Interviewer: The target is bleomycin resistance protein, from Terrabacteria, and the binder is a nanobody, each numbered sequentially along its chain.

Target: MAGIDFTSIAPIIPVRDLDVALARYRQLGFDARAYQGPNRYGFVDRGRASIHLAEWAEHDPLSTSSSVYLYVTDADALYAEWQMVQARENLGGHLHSPHDTPYGLREFAYVDPDGTLHRVGSPLARR

Starting nanobody: EVQLVESGGGLVQAGGSLRLSCVASGITLGDSFRAWYRQPPGNERDWVATIEGSSTEYADSVKGRFTVSRDNAKNTLYLQMNSLEPEDTATYYCWDEDNNIWGQGTLVTVSS

The predicted pose of the binder on its target:
């Protein structure tokens, strides 16, 4: 009997207002769309990265540990892209600057207004 | 249980100083990415300062007035706030990236 392969994963992350969260992800360059059923649910995709959003009006951004790690081809380039979006749109939350990590990645972070931590990394360039 | 506990907030007149502390338990601060944020009344949280290793960064609104530091022996993060202005009135939170957790906050009120 052939083994079952896992093909993908999509974390499900709470947001206080689905439409606001979807708009923010669109500004960050994701394809972001609402589920067309009765539940307040969203789908957020960029390249092979997928995130799902569940609306929860009583969600407390200070009491969540929601985190995702996004592996990208060039963390500095994505940081620069998102920094320009922040300057134009005032996204809320904060973009922390890129730095070199001891585990071989160039990494930055974005904490959004719902308290979700997005860590973003690419392979560390050789000097 | 992993916790961050802020302290040192209070009422202070404009021009005054306060030092905030954030004591971590259940984790070791080490060289991990740490930050202070603040939430003014009726507003979203704003970033204040970040420390990672020996590197520090500050929001433009506090640069030159606030200093973030760390004492690893005490597992404590500090925010020294000088030349306080009424616009600095907020609840101040420390943040730990590794666990994406926040403290309960400490209120700073700066009167005119």
């Amino acid at each position: 009997m052939a083994g079952i392969d896992f093909t993908s994963i999509a974390p499900i992350i709470p947001v206080r207002d689905l439409d606001v969260a979807l708009a923010r992800y669109r500004q960050l360059g994701f394809d972001a769309r609402a589920y067309q059923g009765p539940n307040r649910y969203g789908f957020v995709d960029r390249g092979r990265a997928s995130i799902h959003l569940a609306e929860w009006a009583e969600h407390d951004p200070l009491s969540t540990s929601s985190s995702v790690y996004l592996y990208v081809t060039d963390a500095d380039a994505l940081y620069a892209e998102w920094q320009m979006v922040q300057a134009r749109e005032n996204l809320g939350g904060h973009l922390h600057s890129p730095h070199d990590t001891p585990y071989g990645l160039r990494e930055f972070a974005y904490v959004d207004p719902d308290g979700t931590l997005h860590r973003v990394g690419s392979p560390l360039a050789r000097r | 249980e992993v916790q961050l506990v802020e302290s040192g907030g209070g009422l202070v007149q404009a021009g005054g100083s306060l030092r905030l502390s954030c004591v971590a338990s259940g984790i070791t601060l080490g060289d991990s990415f740490r930050a202070w944020y603040r939430q003014p009344p009726g507003n979203e949280r704003d970033w204040v300062a970040t420390i990672e290793g020996s590197s520090t960064e500050y929001a433009d609104s506090v640069k030159g007035r606030f200093t973030v530091s760390r004492d690893n022996a005490k597992n404590t993060l500090y925010l020294q706030m000088n030349s306080l202005e009424p616009e600095d009135t907020a609840t101040y939170y420390c943040w730990d990236e590794d666990n994406n957790i926040w403290g309960q906050g400490t209120l700073v009120t700066v009167s005119s």

Where do they meet?

Designer: On target strands bearing His94, His96, His99, hydrophobic Val111 and Leu117, and charged Glu107 and Arg119, plus neighbouring loops. All structures and effects of edits here are computed predictions, not measurements.

Interviewer: What's the binding verdict on T50I+N100P?

Designer: Unfavorable: much weaker predicted binding, with no reliable pose. Originally, binder Thr50 hydrogen-bonds to target His96, and binder Asn100 to the backbone of target Ser66 and Gly115. Neither new side chain can make such bonds, so either could be responsible.

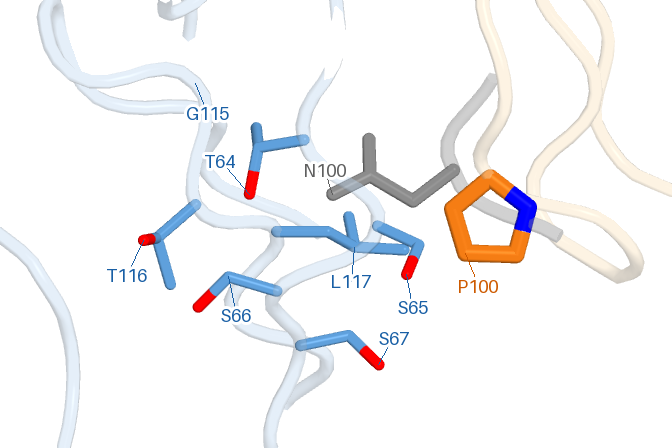
N100P, old side chain gray and new orange, with target Thr64 to Ser67 and Gly115 to Leu117 in blue. Each close-up shows one of several predicted models, with close polar atoms joined by dashes; the text counts only contacts that most of the models share.

Interviewer: Does F33S+E57S do anything to binding at all?

Designer: Yes, it's predicted to weaken it. Binder Phe33 rests against target His96 and His99, and binder Glu57 hydrogen-bonds to target Ser97. The serines keep neither interaction, probably for lack of reach.

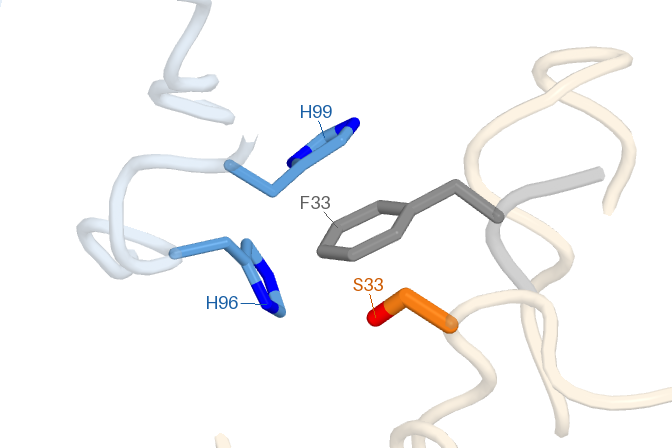
F33S beside target His96 and His99.

Interviewer: Would ordering T50R give me a better binder than I have now?

Designer: No, a far worse one is expected. The nanobody no longer docks convincingly. Long, positive arginine probably cannot fit where threonine bonds to target His96.

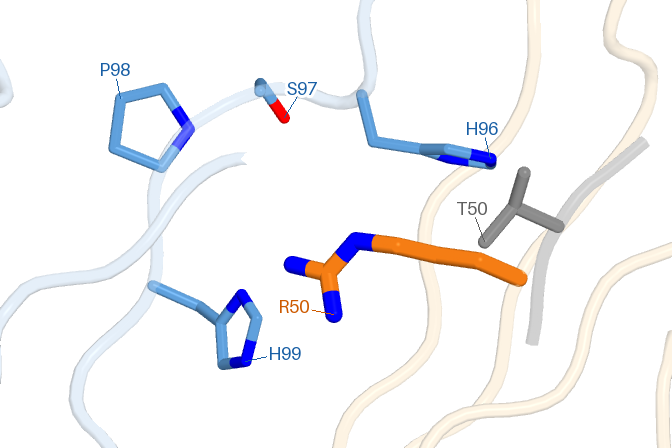
T50R with target His96 to His99.

Interviewer: What's the verdict on E52N+W95E?

Designer: Strongly unfavorable for predicted binding, and the pose is uncertain. In the current lead, Glu52 touches target His99, while Trp95 covers target His96, Val111 and Leu117. Putting a charge on that largely hydrophobic patch looks costly, though this trial doesn't separate the edits.

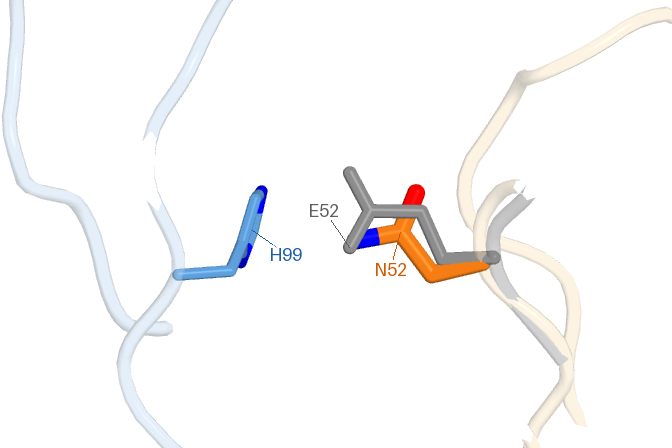
E52N near target His99, with the variant overlaid on the earlier pose.

Interviewer: Does A35V+N100D affect binding?

Designer: Yes, modelled binding falls sharply, leaving no dependable pose. Aspartate lacks the amide hydrogens that binder Asn100 can donate to the target backbone. Valine might also crowd target His96, which binder Ala35 only grazes.

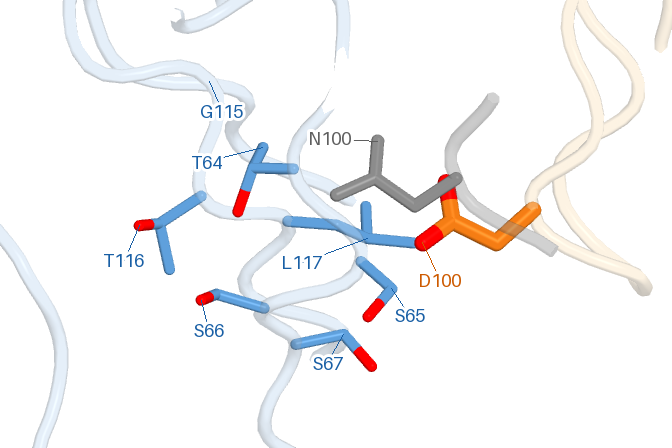
N100D with target Ser65, Ser66, Gly115 and Leu117.

Interviewer: Would T50D+N99K give me a better binder?

Designer: Yes, a better predicted binder, and it becomes the current lead. Binder Asp50 keeps the hydrogen bond to target His96, and a carboxylate may partner histidine better than a hydroxyl does. Binder Lys99 gives up asparagine's faint contact with target Ser65. Neither edit can take sole credit.

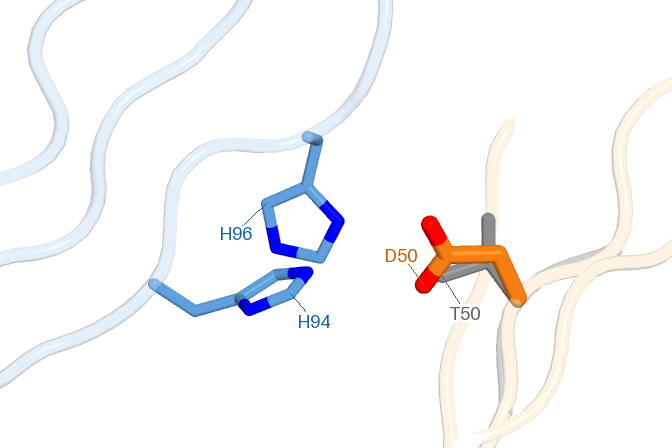
T50D beside target His94 and His96.

Interviewer: What's the binding verdict on F33N?

Designer: Indifferent: no real predicted change, so the current lead keeps Phe33. Asparagine merely brushes target His96, suggesting that the ring's packing against target His96 and His99 is dispensable here.

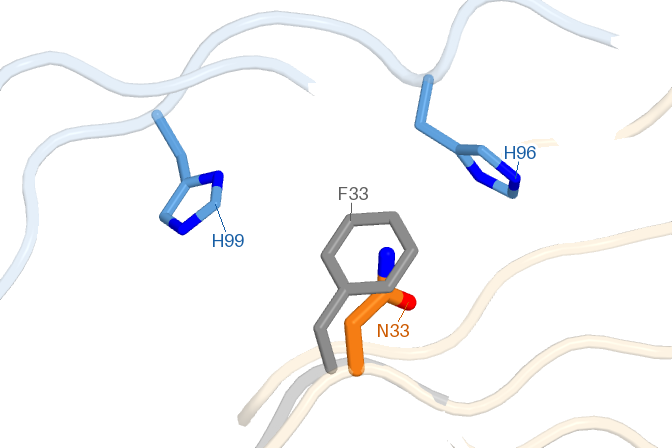
F33N beside target His96 and His99.

Interviewer: Does D50Y+N100T do anything to binding?

Designer: Yes, it greatly weakens predicted binding, with no trustworthy pose. Tyrosine may be too bulky beside target His96, and threonine too short to bridge target Ser66 and Gly115.

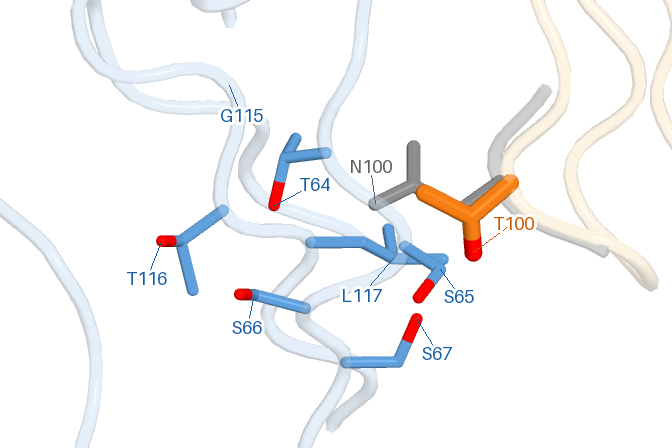
N100T overlaid on the earlier pose, near target Ser66, Gly115 and Leu117.

Interviewer: Would ordering E52S+N100T get me a better binder?

Designer: No, a much worse one is predicted, and its placement is unclear. In the current lead, Glu52 hydrogen-bonds to target His99, which serine may not reach. The threonine edit, shared with the previous trial, is also a suspect.

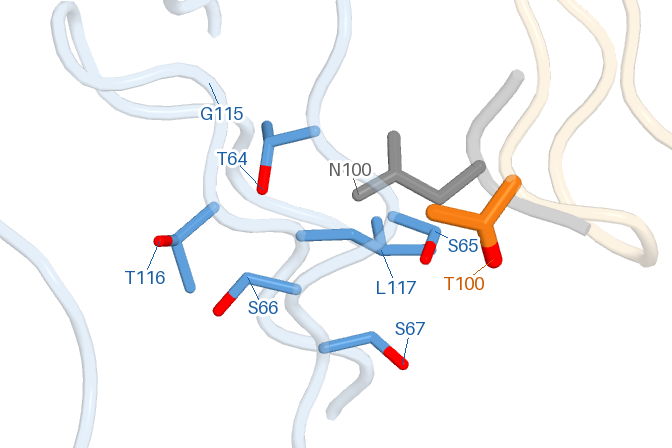
N100T with target Ser66, Gly115 and Leu117.

Interviewer: What's the verdict on D50S+E97D?

Designer: Unfavorable: far weaker computed binding. Binder Ser50 loses the hydrogen bond to target His96. Binder Asp97 loses glutamate's packing against target Leu117 and Arg119, yet stays near the negative target Glu107. Shortening apparently sacrifices contact without relieving repulsion.

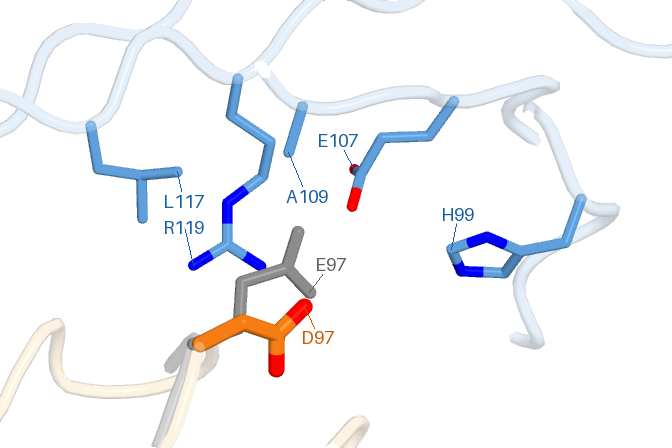
E97D with target Glu107, Leu117 and Arg119.

Interviewer: Does E97Y change binding at all?

Designer: Yes, it strengthens predicted binding and is carried forward. Binder Tyr97 hydrogen-bonds to target Glu107 and Arg119 and lies against target Ala109, Leu117 and Arg119. Replacing a like-charge encounter with a hydrogen bond plausibly explains the gain, even though binder Glu52 loses its bond to target His99.

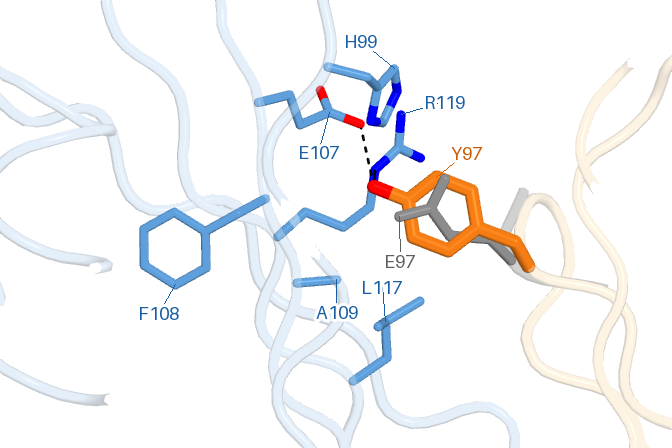
E97Y with target Glu107, Ala109, Leu117 and Arg119.

Interviewer: Would E57L+N100F improve on what I have now?

Designer: No, expect a far worse binder, without a settled pose. Both new side chains are nonpolar, so they cannot reproduce the hydrogen bonds to target Ser97, Ser66 and Gly115.

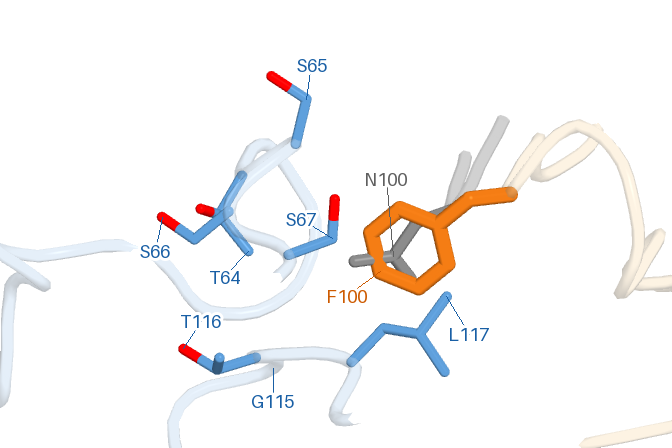
N100F with target Ser66, Gly115 and Leu117.

Interviewer: What's the binding verdict on F33W+D98L+K99R?

Designer: Unfavorable: weaker predicted binding. Binder Trp33 reaches target His99 as well as His96, while binder positions 98 and 99 still only skim target Arg119 and Ser65, respectively. These contacts don't explain the decline.

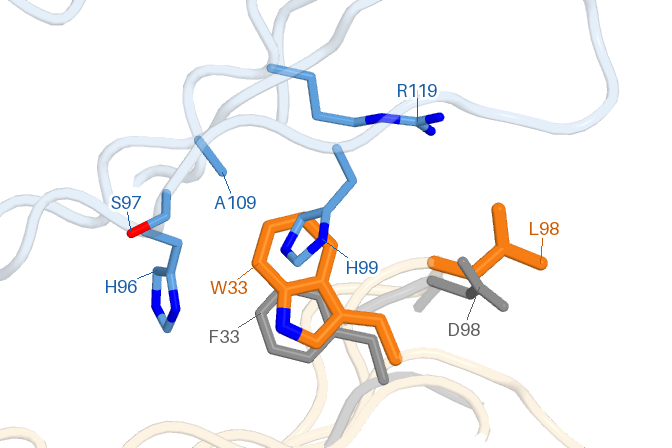
F33W+D98L with target His96, His99 and Arg119.

Interviewer: Does F33Y+D50Y+D98L do anything to binding?

Designer: Yes, modelled binding drops steeply. Binder Tyr33 shifts its packing from target His96 to His99, binder Tyr50 loses the bond to target His96, and binder Tyr97 loses its bond to target Arg119. Those missing bonds may outweigh the packing gained elsewhere.

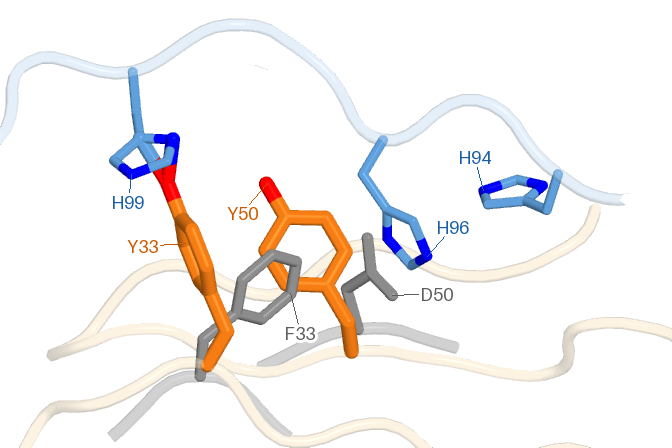
F33Y+D50Y with target His94, His96 and His99.

Interviewer: Would ordering N100Q give me a better binder?

Designer: No, a far worse predicted binder. Glutamine still touches target Leu117, but its hydrogen bonds move from the backbone of target Ser66 and Gly115 to target Ser67 and the Ser65 backbone. With only one methylene added, this suggests that asparagine's exact reach matters.

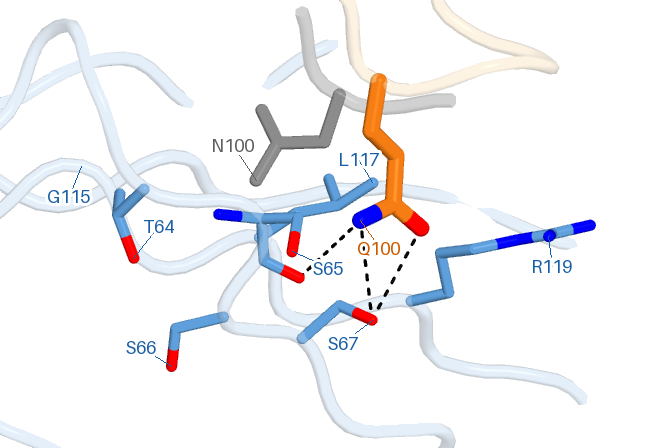
N100Q with target Ser65, Ser66, Ser67, Gly115 and Leu117.

Interviewer: What's the verdict on W95F+Y97W+N100T?

Designer: Unfavorable: much weaker expected binding, with no credible pose. Phenylalanine offers less surface to target Val111 and Leu117, tryptophan lacks tyrosine's hydroxyl for target Glu107 and Arg119, and the binder's Asn100 amide is gone. Any of these could contribute.

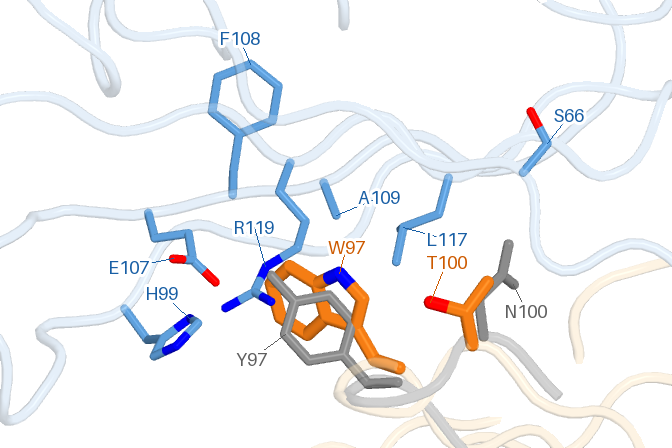
Y97W+N100T with target Ser66, Glu107, Leu117 and Arg119.

Interviewer: Does F33L+R34H+E52L affect binding?

Designer: Yes, it's predicted to strengthen it, and all three edits stay. Binder Leu52 sits against target His99, which glutamate only grazed. Binder Leu33 has less contact with target His96 than phenylalanine had, and binder position 34 has no consistent target contact before or after. Leucine against the histidine ring is a plausible cause, but it isn't isolated.

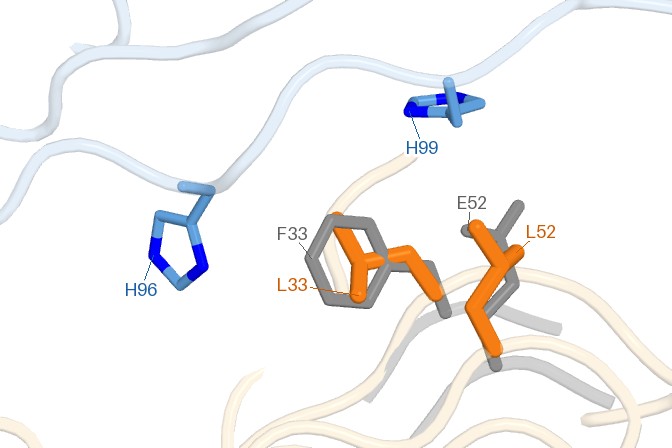
E52L+F33L beside target His96 and His99.

Interviewer: Which design comes out best overall?

Designer: That one, carrying F33L+R34H+T50D+E52L+E97Y+N99K. It is predicted to bind far better than the start, with a confidently modelled interface.

Final nanobody: EVQLVESGGGLVQAGGSLRLSCVASGITLGDSLHAWYRQPPGNERDWVADILGSSTEYADSVKGRFTVSRDNAKNTLYLQMNSLEPEDTATYYCWDYDKNIWGQGTLVTVSS

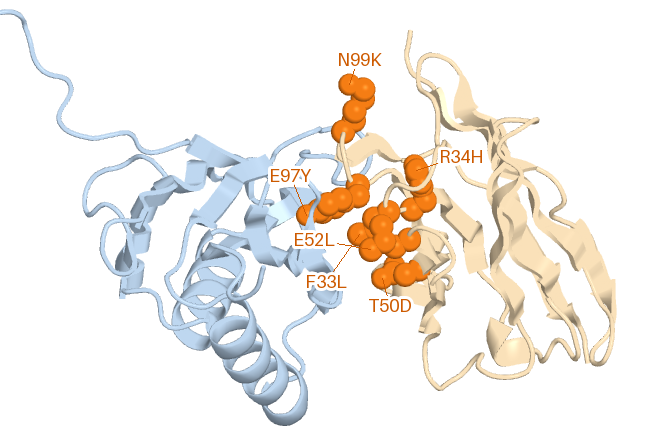
The final complex, target pale blue and binder pale orange, with side chains changed from the start as orange spheres.

Interviewer: So what does this target want from a binder?

Designer: The predictions favor binder Asn100 for bonding to the target backbone, Tyr97 for pairing with target Glu107 and Arg119, and a compact hydrogen-bonding residue, Asp50, at target His96. They also appear to favor a large aromatic at binder position 95, over target Val111 and Leu117, and leucine at 52, against target His99. The case for Asp50, Trp95 and Leu52 rests on combined edits.

Binder Glu57 retains its bond to target Ser97. The binder's framework supplies further contacts, untested by edits: Tyr37 and Trp47 at target His94, Glu44 at target Arg16, and Arg45, Tyr93 and Trp102 around target Leu62.

Binder position 33 needn't be aromatic. What the predictions discourage in the binder is replacing Asn100, adding bulk at 50, or putting an acid at 97 or, probably, at 95.